Q: A phenylalanine on a short helix marks this site on the target, a Killer toxin Kp4 domain-containing protein. The binder is a nanobody, numbered sequentially rather than by an antibody scheme.

Target: MHYALAISALLSTASALGINCRGSGFCNINNASLNDVLTQAKQLVARGQGDHFWPEHVQIACASGQYGSICAFFQNGASGTTTRAIDLIQGIIDHGCTQCGSIPTNPGNNVDSGELTVNYVQNPCCNGNCYCPV

Starting binder: EVQLVESGGGLVQPGGSLTLSCAASGSTSGIYIVAWYRQAPGKKRELVAGIISDGRTFYMDSVKGRFTISRDNAKNSVYLQMNSLRAEDTAVYYCTALKPSTNLPSGIEYWGQGTLVTVSS

Modelled complex:
């Protein structure tokens, strides 16, 4: 009679970072609105730019706060259309983020394999709450 | 590359004062924001105060009126004067610098190794 107590060790594996509300430490103090970024990205669709392709690191839409702007852009090898970016920005908002955040672009829930981010930028593509030129 | 070295941490009684220093070296031209963060054991890192290249300053609410950030461009240094210290100010304090990048829209954020401030009676 062999009773082995299988103690299931809860292996705390360090998971890759999935959808999150992280960004520059200035995001909170700056207090620009993620919803305003989404609103500006939607203006690109209203102008017929829904299929416009945004390469990595090219800003798409911005909102201003007390100390500068947050803007949406693809990074970590990601790119996509305006419509794709809007869906991803909505996903960050649906996660509960208000000021900055990131969402994976690929299956696997890992921002290191591509992401859309909304984050503080030094040189916004435009002033105020705005969408970037195509 | 930017290197940041913090100094001035130590043990101090409640109500006391400390001055933290952050000395920057390396490719320091173009640094846009220098800021202090702190992290107490078991807590999230939080932004404390910062200074922007145009001279504007900002503070978290709990330190307003007690802490003052200042800059000495000749010494490439930023200072955090901490007055009326409380037990809840106990933390490791980190200096950070945000420098623009042509390729990364959010720029590059550099961090020092931290200096411990302990406020204890």
């Amino acid at each position: 009679m062999h009773y082995a107590l299988a103690i299931s060790a809860l292996l705390s594996t360090a998971s890759a970072l999935g959808i999150n509300c992280r960004g520059s430490g200035f995001c909170n103090i700056n207090n620009a609105s993620l919803n305003d970024v989404l609103t500006q990205a939607k203006q690109l669709v209203a102008r017929g730019q829904g299929d416009h392709f945004w390469p990595e690191h090219v800003q798409i839409a911005c909102a201003s706060g007390q100390y500068g702007s947050i803007c949406a852009f693809f990074q970590n090898g990601a790119s996509g259309t305006t419509t794709r970016a809007i869906d991803l920005i909505q996903g960050i908002i649906d996660h509960g983020c208000t000021q900055c955040g990131s969402i994976p672009t690929n299956p696997g829930n890992n921002v290191d394999s591509g992401e859309l981010t909304v984050n503080y930028v030094q040189n916004p593509c435009c002033n105020g709450n705005c969408y970037c030129p195509v | 590359e930017v290197q940041l070295v913090e100094s001035g941490g130590g043990l101090v009684q409640p109500g006391g004062s400390l001055t933290l220093s952050c000395a920057a070296s390396g490719s320091t031209s173009g640094i846009y924001i220098v800021a202090w963060y702190r992290q107490a054991p078991g807590k999230k890192r939080e932004l404390v105060a910062g200074i922007i290249s145009d001279g504007r300053t900002f503070y978290m609410d709990s330190v307003k009126g007690r802490f003052t950030i200042s800059r000495d461009n000749a010494k490439n240094s930023v200072y955090l004067q901490m007055n009326s210290l409380r037990a809840e100010d106990t933390a490791v304090y980190y200096c950070t610098a945000l420098k623009p990048s042509t390729n990364l829209p959010s720029g590059i954020e550099y961090w020092g190794q931290g200096t411990l401030v302990t406020v204890s009676s």

How do they meet?

A: That residue, target Phe26, touches binder Ile33, Phe58 and Leu98. The binder's CDR2 loop lies against target Tyr67, while CDR3 reaches target His57, Phe73, Asn119, Tyr120 and Gln122. All structures here are modelled, and their binding effects are computed, not measured.

Q: Is binder glutamate 109 to glutamine an improvement on the start?

A: No, it's a predicted step backward. This CDR3 glutamate has no steady target contact, yet removing its charge leaves the binder without a reliable placement. The contacts don't explain why.

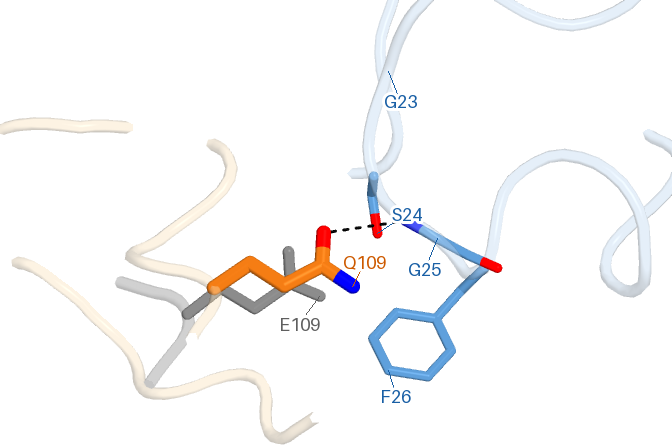
Glutamate 109 to glutamine, with the old side chain gray, the new one orange and target Gly23 through Phe26 blue. Here and below, any dashes link polar atoms that lie close in one sampled model; the text goes by what most predictions agree on, which may be fewer bonds.

Q: Should serine 106 to proline be considered a downgrade?

A: Yes, a large predicted downgrade. This CDR3 serine hydrogen-bonds to target Asn119 and the backbone of Tyr120. Proline lacks the hydroxyl and constrains the loop, which may be why no convincing complex emerges.

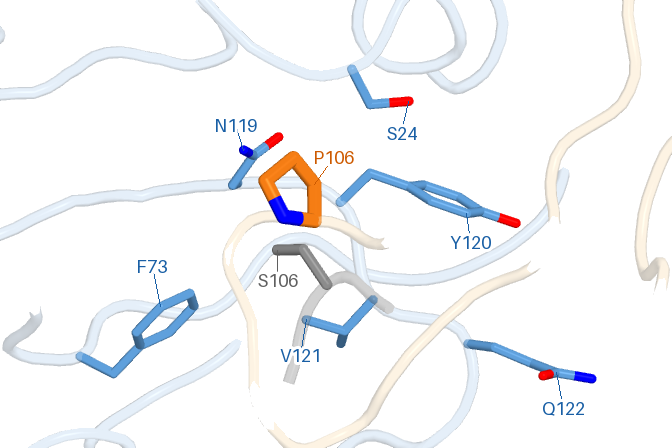
Serine 106 to proline, near target Phe73, Asn119 and Tyr120.

Q: Is isoleucine 52 to tryptophan likely to harm binding?

A: No, it's predicted to help greatly, and this design becomes the current lead. In CDR2, isoleucine touches target Tyr67, whereas tryptophan also reaches Phe26. Its broad ring plausibly suits these aromatic neighbours. The binder shifts too: its Pro105 gains target Gln59, while its Tyr32 stops packing against target Tyr120 and its Phe58 leaves target Phe26.

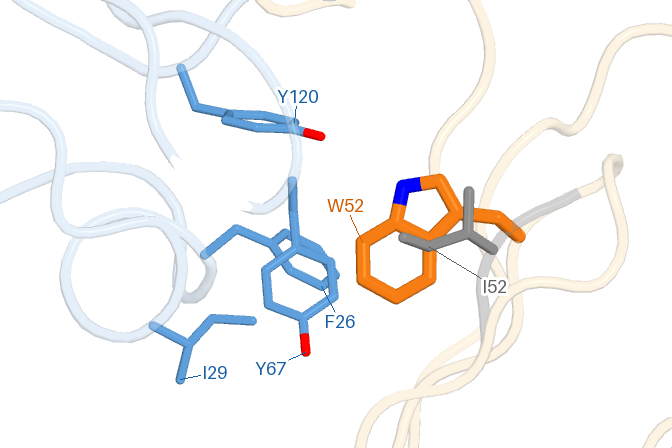
Isoleucine 52 to tryptophan, with target Phe26, Ile29, Tyr67 and Tyr120.

Q: Does serine 106 to leucine make that association less stable?

A: Yes, it's expected to be far less stable. Leucine's side chain cannot replace the hydrogen bonds to target Asn119 and Tyr120, and the binder's position becomes uncertain.

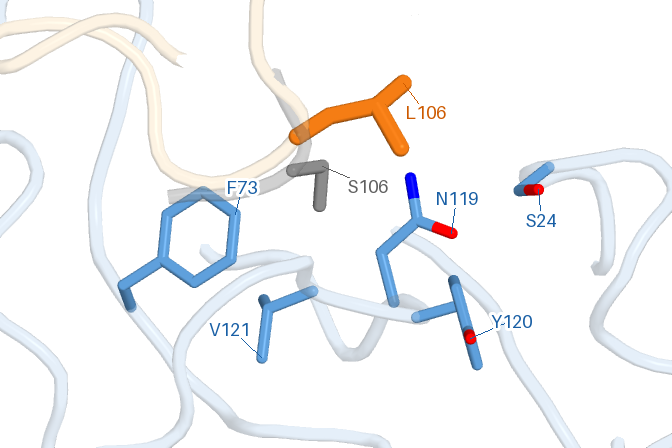
Serine 106 to leucine, beside target Phe73, Asn119 and Tyr120.

Q: Does threonine 57 to leucine improve on the current lead?

A: Yes, it's a predicted improvement, and it is carried forward with Trp52. Either side chain at this CDR2 position only grazes target Tyr67, so the contacts leave the gain unexplained.

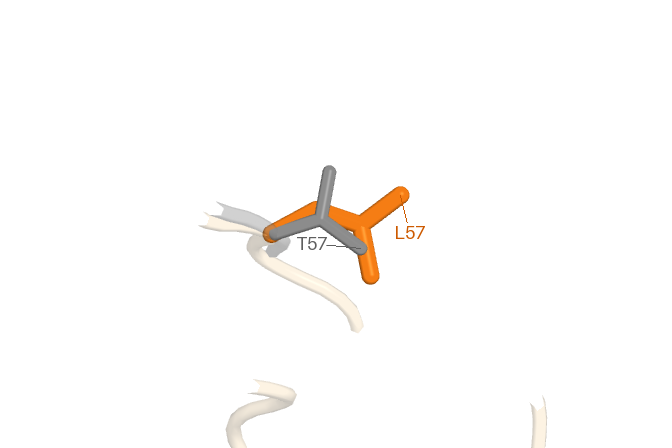
Threonine 57 to leucine, with no target residue close enough to draw.

Q: With Leu57 in place, is serine 106 to leucine a downgrade?

A: Yes, a computed downgrade. This time leucine settles against target Phe73 and Asn119, but the hydrogen bonds to Asn119 and Tyr120 are gone. Nonpolar contact seems a poor exchange for them.

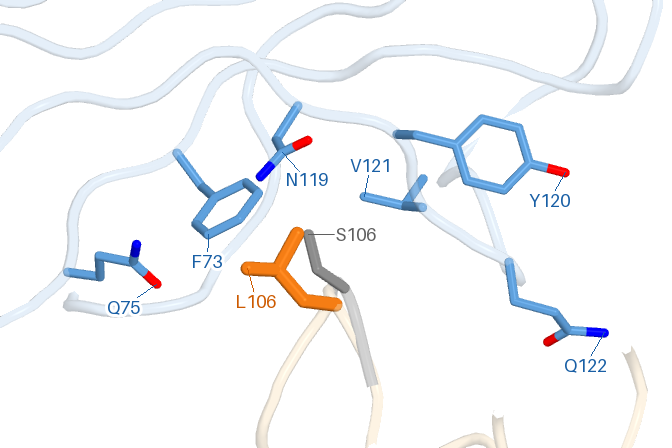
Serine 106 to leucine in the Leu57 binder, near target Phe73, Asn119 and Tyr120.

Q: Is leucine 104 to arginine likely to be harmful?

A: Yes, the prediction is that it hurts. This CDR3 leucine rests against target His57, which arginine only brushes. A flexible, charged chain probably covers that ring less well.

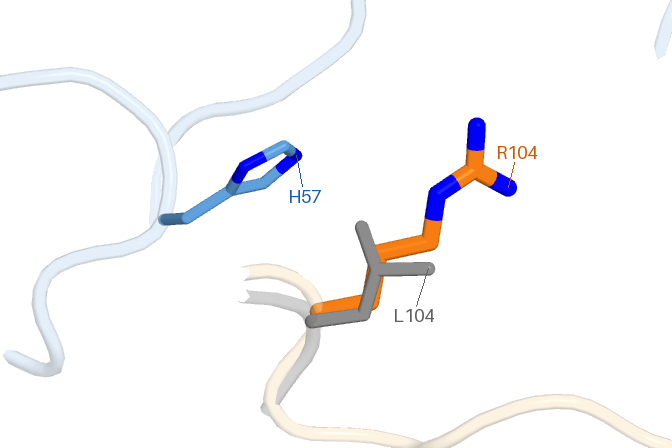
Leucine 104 to arginine, beside target His57.

Q: Do isoleucine 33 to methionine and asparagine 103 to glutamine together destabilize the association?

A: Yes, predicted stability drops sharply. In the current lead, CDR1's Ile33 touches target Phe26 and Tyr120, and the backbone of CDR3's Asn103 hydrogen-bonds to target His57. The new design cannot be placed with confidence, and neither mutation can be blamed alone.

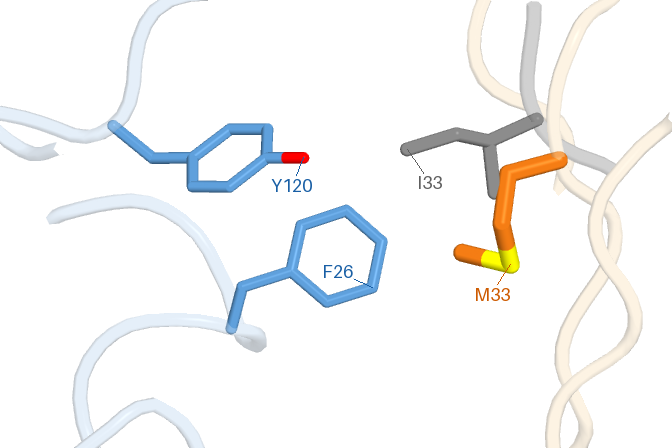
Isoleucine 33 to methionine, with target Phe26 and Tyr120.

Q: Is proline 105 to leucine, paired with serine 106 to histidine, an improvement?

A: No, it's a long step backward in the predictions. Proline sits against target His57, Gln59 and Phe73, next to serine's hydrogen bonds. The larger pair yields no dependable arrangement, perhaps because this stretch of CDR3 no longer fits, though their effects can't be separated.

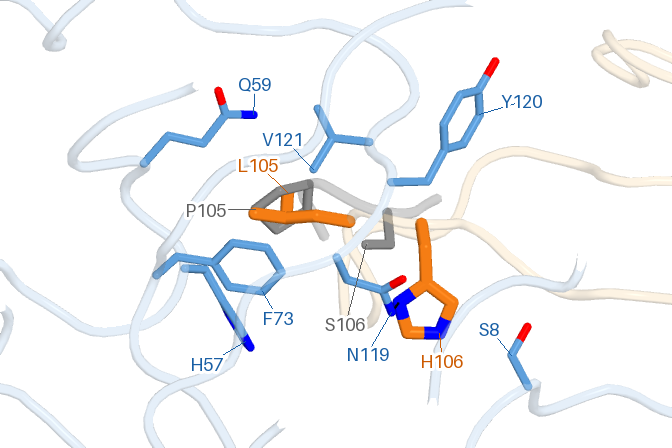
Proline 105 to leucine and serine 106 to histidine, near target His57, Gln59, Phe73 and Asn119.

Q: Should proline 105 to glycine count as a downgrade?

A: Yes, a severe one as modelled. Glycine gives up proline's packing and merely skims target Phe73, Val121 and Gln122. Binder Ser106 also loses its hydrogen bonds, suggesting that the rigid proline both fills space and positions its neighbour. New packing between binder Arg56 and target Tyr67 doesn't compensate.

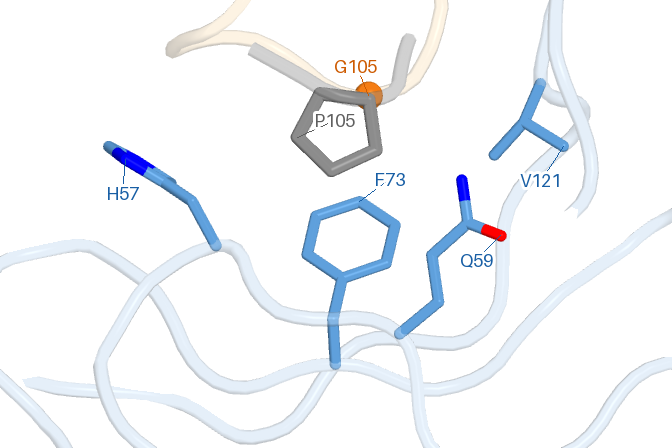
Proline 105 to glycine, with target His57, Gln59, Phe73 and Val121.

Q: Do tyrosine 32 to threonine and leucine 98 to isoleucine make the association less stable?

A: No, it's predicted to become more stable, and both join the current lead. In CDR1, threonine hydrogen-bonds to target Gln122, where tyrosine only packs. In CDR3, leucine by now scarcely reaches target Phe26, while isoleucine lies against Phe26 and Gln122. Binder Pro105 also picks up target Val121. The gain could come from either mutation or both.

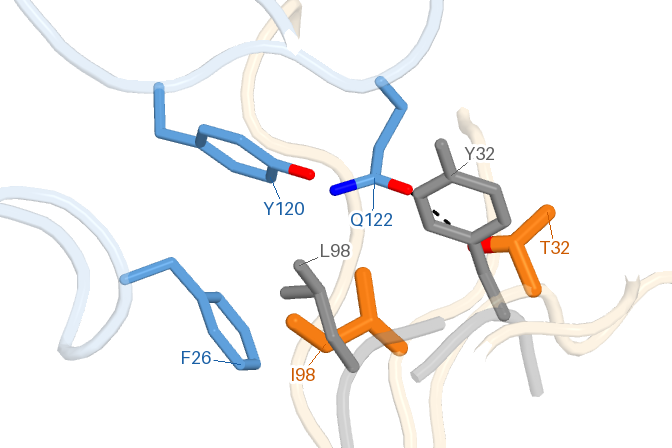
Tyrosine 32 to threonine and leucine 98 to isoleucine, near target Phe26, Tyr120 and Gln122.

Q: Is threonine 32 to isoleucine an improvement on that?

A: No, it's a computed step backward. Isoleucine touches target Gln122 but has no hydroxyl to bond with it. Binder Pro100 loses contact with that glutamine too, although the backbone of binder Ser106 gains a hydrogen bond to it. A small polar side chain appears to suit position 32 better.

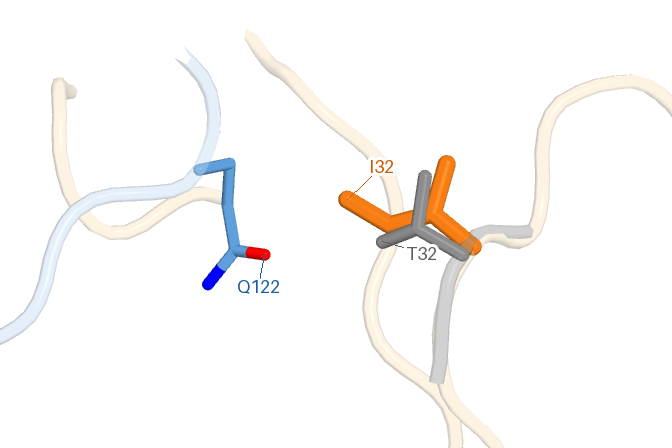
Threonine 32 to isoleucine, beside target Gln122.

Q: Would serine 106 to tyrosine be a downgrade?

A: Yes, a downgrade is expected. Tyrosine loses serine's hydrogen bonds and makes only glancing contact with target Tyr120, Val121 and Gln122. It keeps a hydroxyl, but presumably holds it too far out.

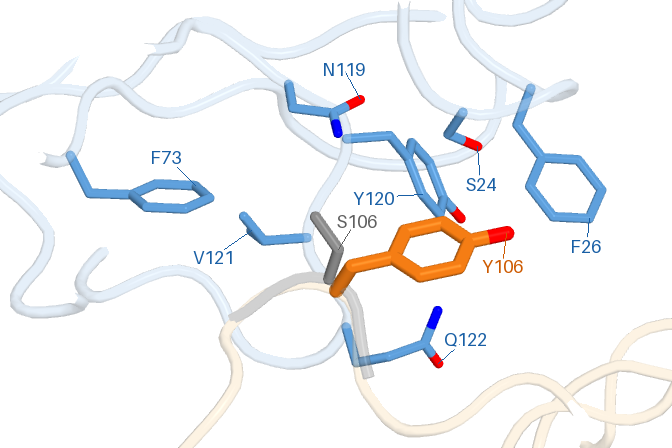
Serine 106 to tyrosine, with target Phe73 and Asn119 through Gln122.

Q: Is alanine 35 to leucine likely to hurt binding?

A: Yes, it's predicted to be very harmful. Either residue at this CDR1 position touches target Phe26, but contacts elsewhere suffer. In the binder's framework, Tyr37 stops packing against target Gly25, and Leu47 leaves target Ile29. Binder Trp52 also loses the hydrogen bond to target Tyr120 that it makes in the current lead. The extra bulk may wedge the surfaces apart.

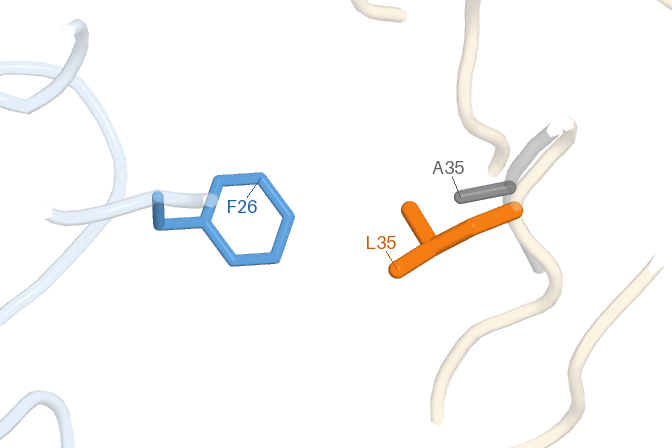
Alanine 35 to leucine, beside target Phe26.

Q: Are arginine 56 to tyrosine and phenylalanine 58 to tryptophan harmful together?

A: Yes, the predicted harm is large. Both original CDR2 residues lie against target Tyr67, with arginine also bonding to its backbone and phenylalanine touching target Ile29. The design has no trustworthy placement. A lost hydrogen bond or crowding could be responsible, but neither mutation is tested alone.

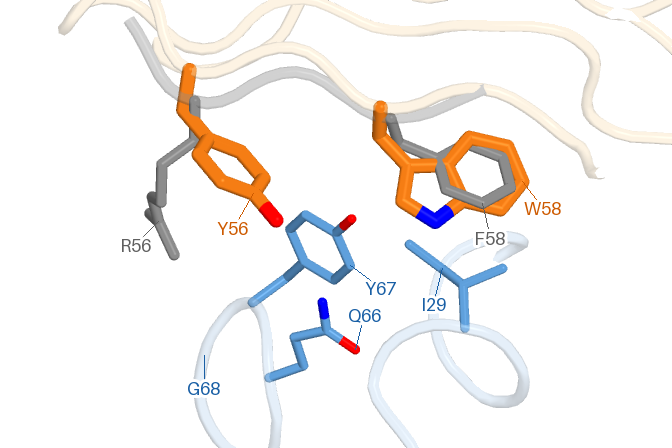
Arginine 56 to tyrosine and phenylalanine 58 to tryptophan, laid onto the current lead's pose near target Ile29, Gln66, Tyr67 and Gly68.

Q: Which design is best overall?

A: The one combining tyrosine 32 to threonine, isoleucine 52 to tryptophan, threonine 57 to leucine and leucine 98 to isoleucine. It is predicted to bind far better than the start, with a confidently modelled interface.

Final binder: EVQLVESGGGLVQPGGSLTLSCAASGSTSGITIVAWYRQAPGKKRELVAGIWSDGRLFYMDSVKGRFTISRDNAKNSVYLQMNSLRAEDTAVYYCTAIKPSTNLPSGIEYWGQGTLVTVSS

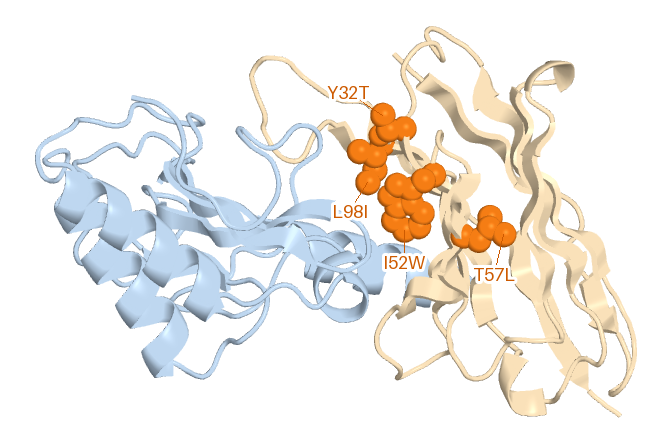
The final complex, with the target pale blue, the binder pale orange and the mutated side chains as orange spheres.

Q: What does this target want from a binder?

A: The predictions favor a broad aromatic at binder position 52, spanning target Phe26 and Tyr67. Binder Ile33, Leu47, Ile98 and a small Ala35 complete the nonpolar surroundings of Phe26, while binder Arg56 and Phe58 meet Tyr67. Leucine is preferred to threonine at binder position 57, for unclear reasons.

In CDR3, they favor nonpolar Leu104 against target His57, rigid Pro105, and Ser106 with its short reach to target Asn119 and Tyr120. In CDR1, a small hydrogen-bonding residue at position 32 suits target Gln122. They disfavor bulk at binder position 35, arginine at 104, glycine at 105, glutamine at 109 and every replacement tried for Ser106.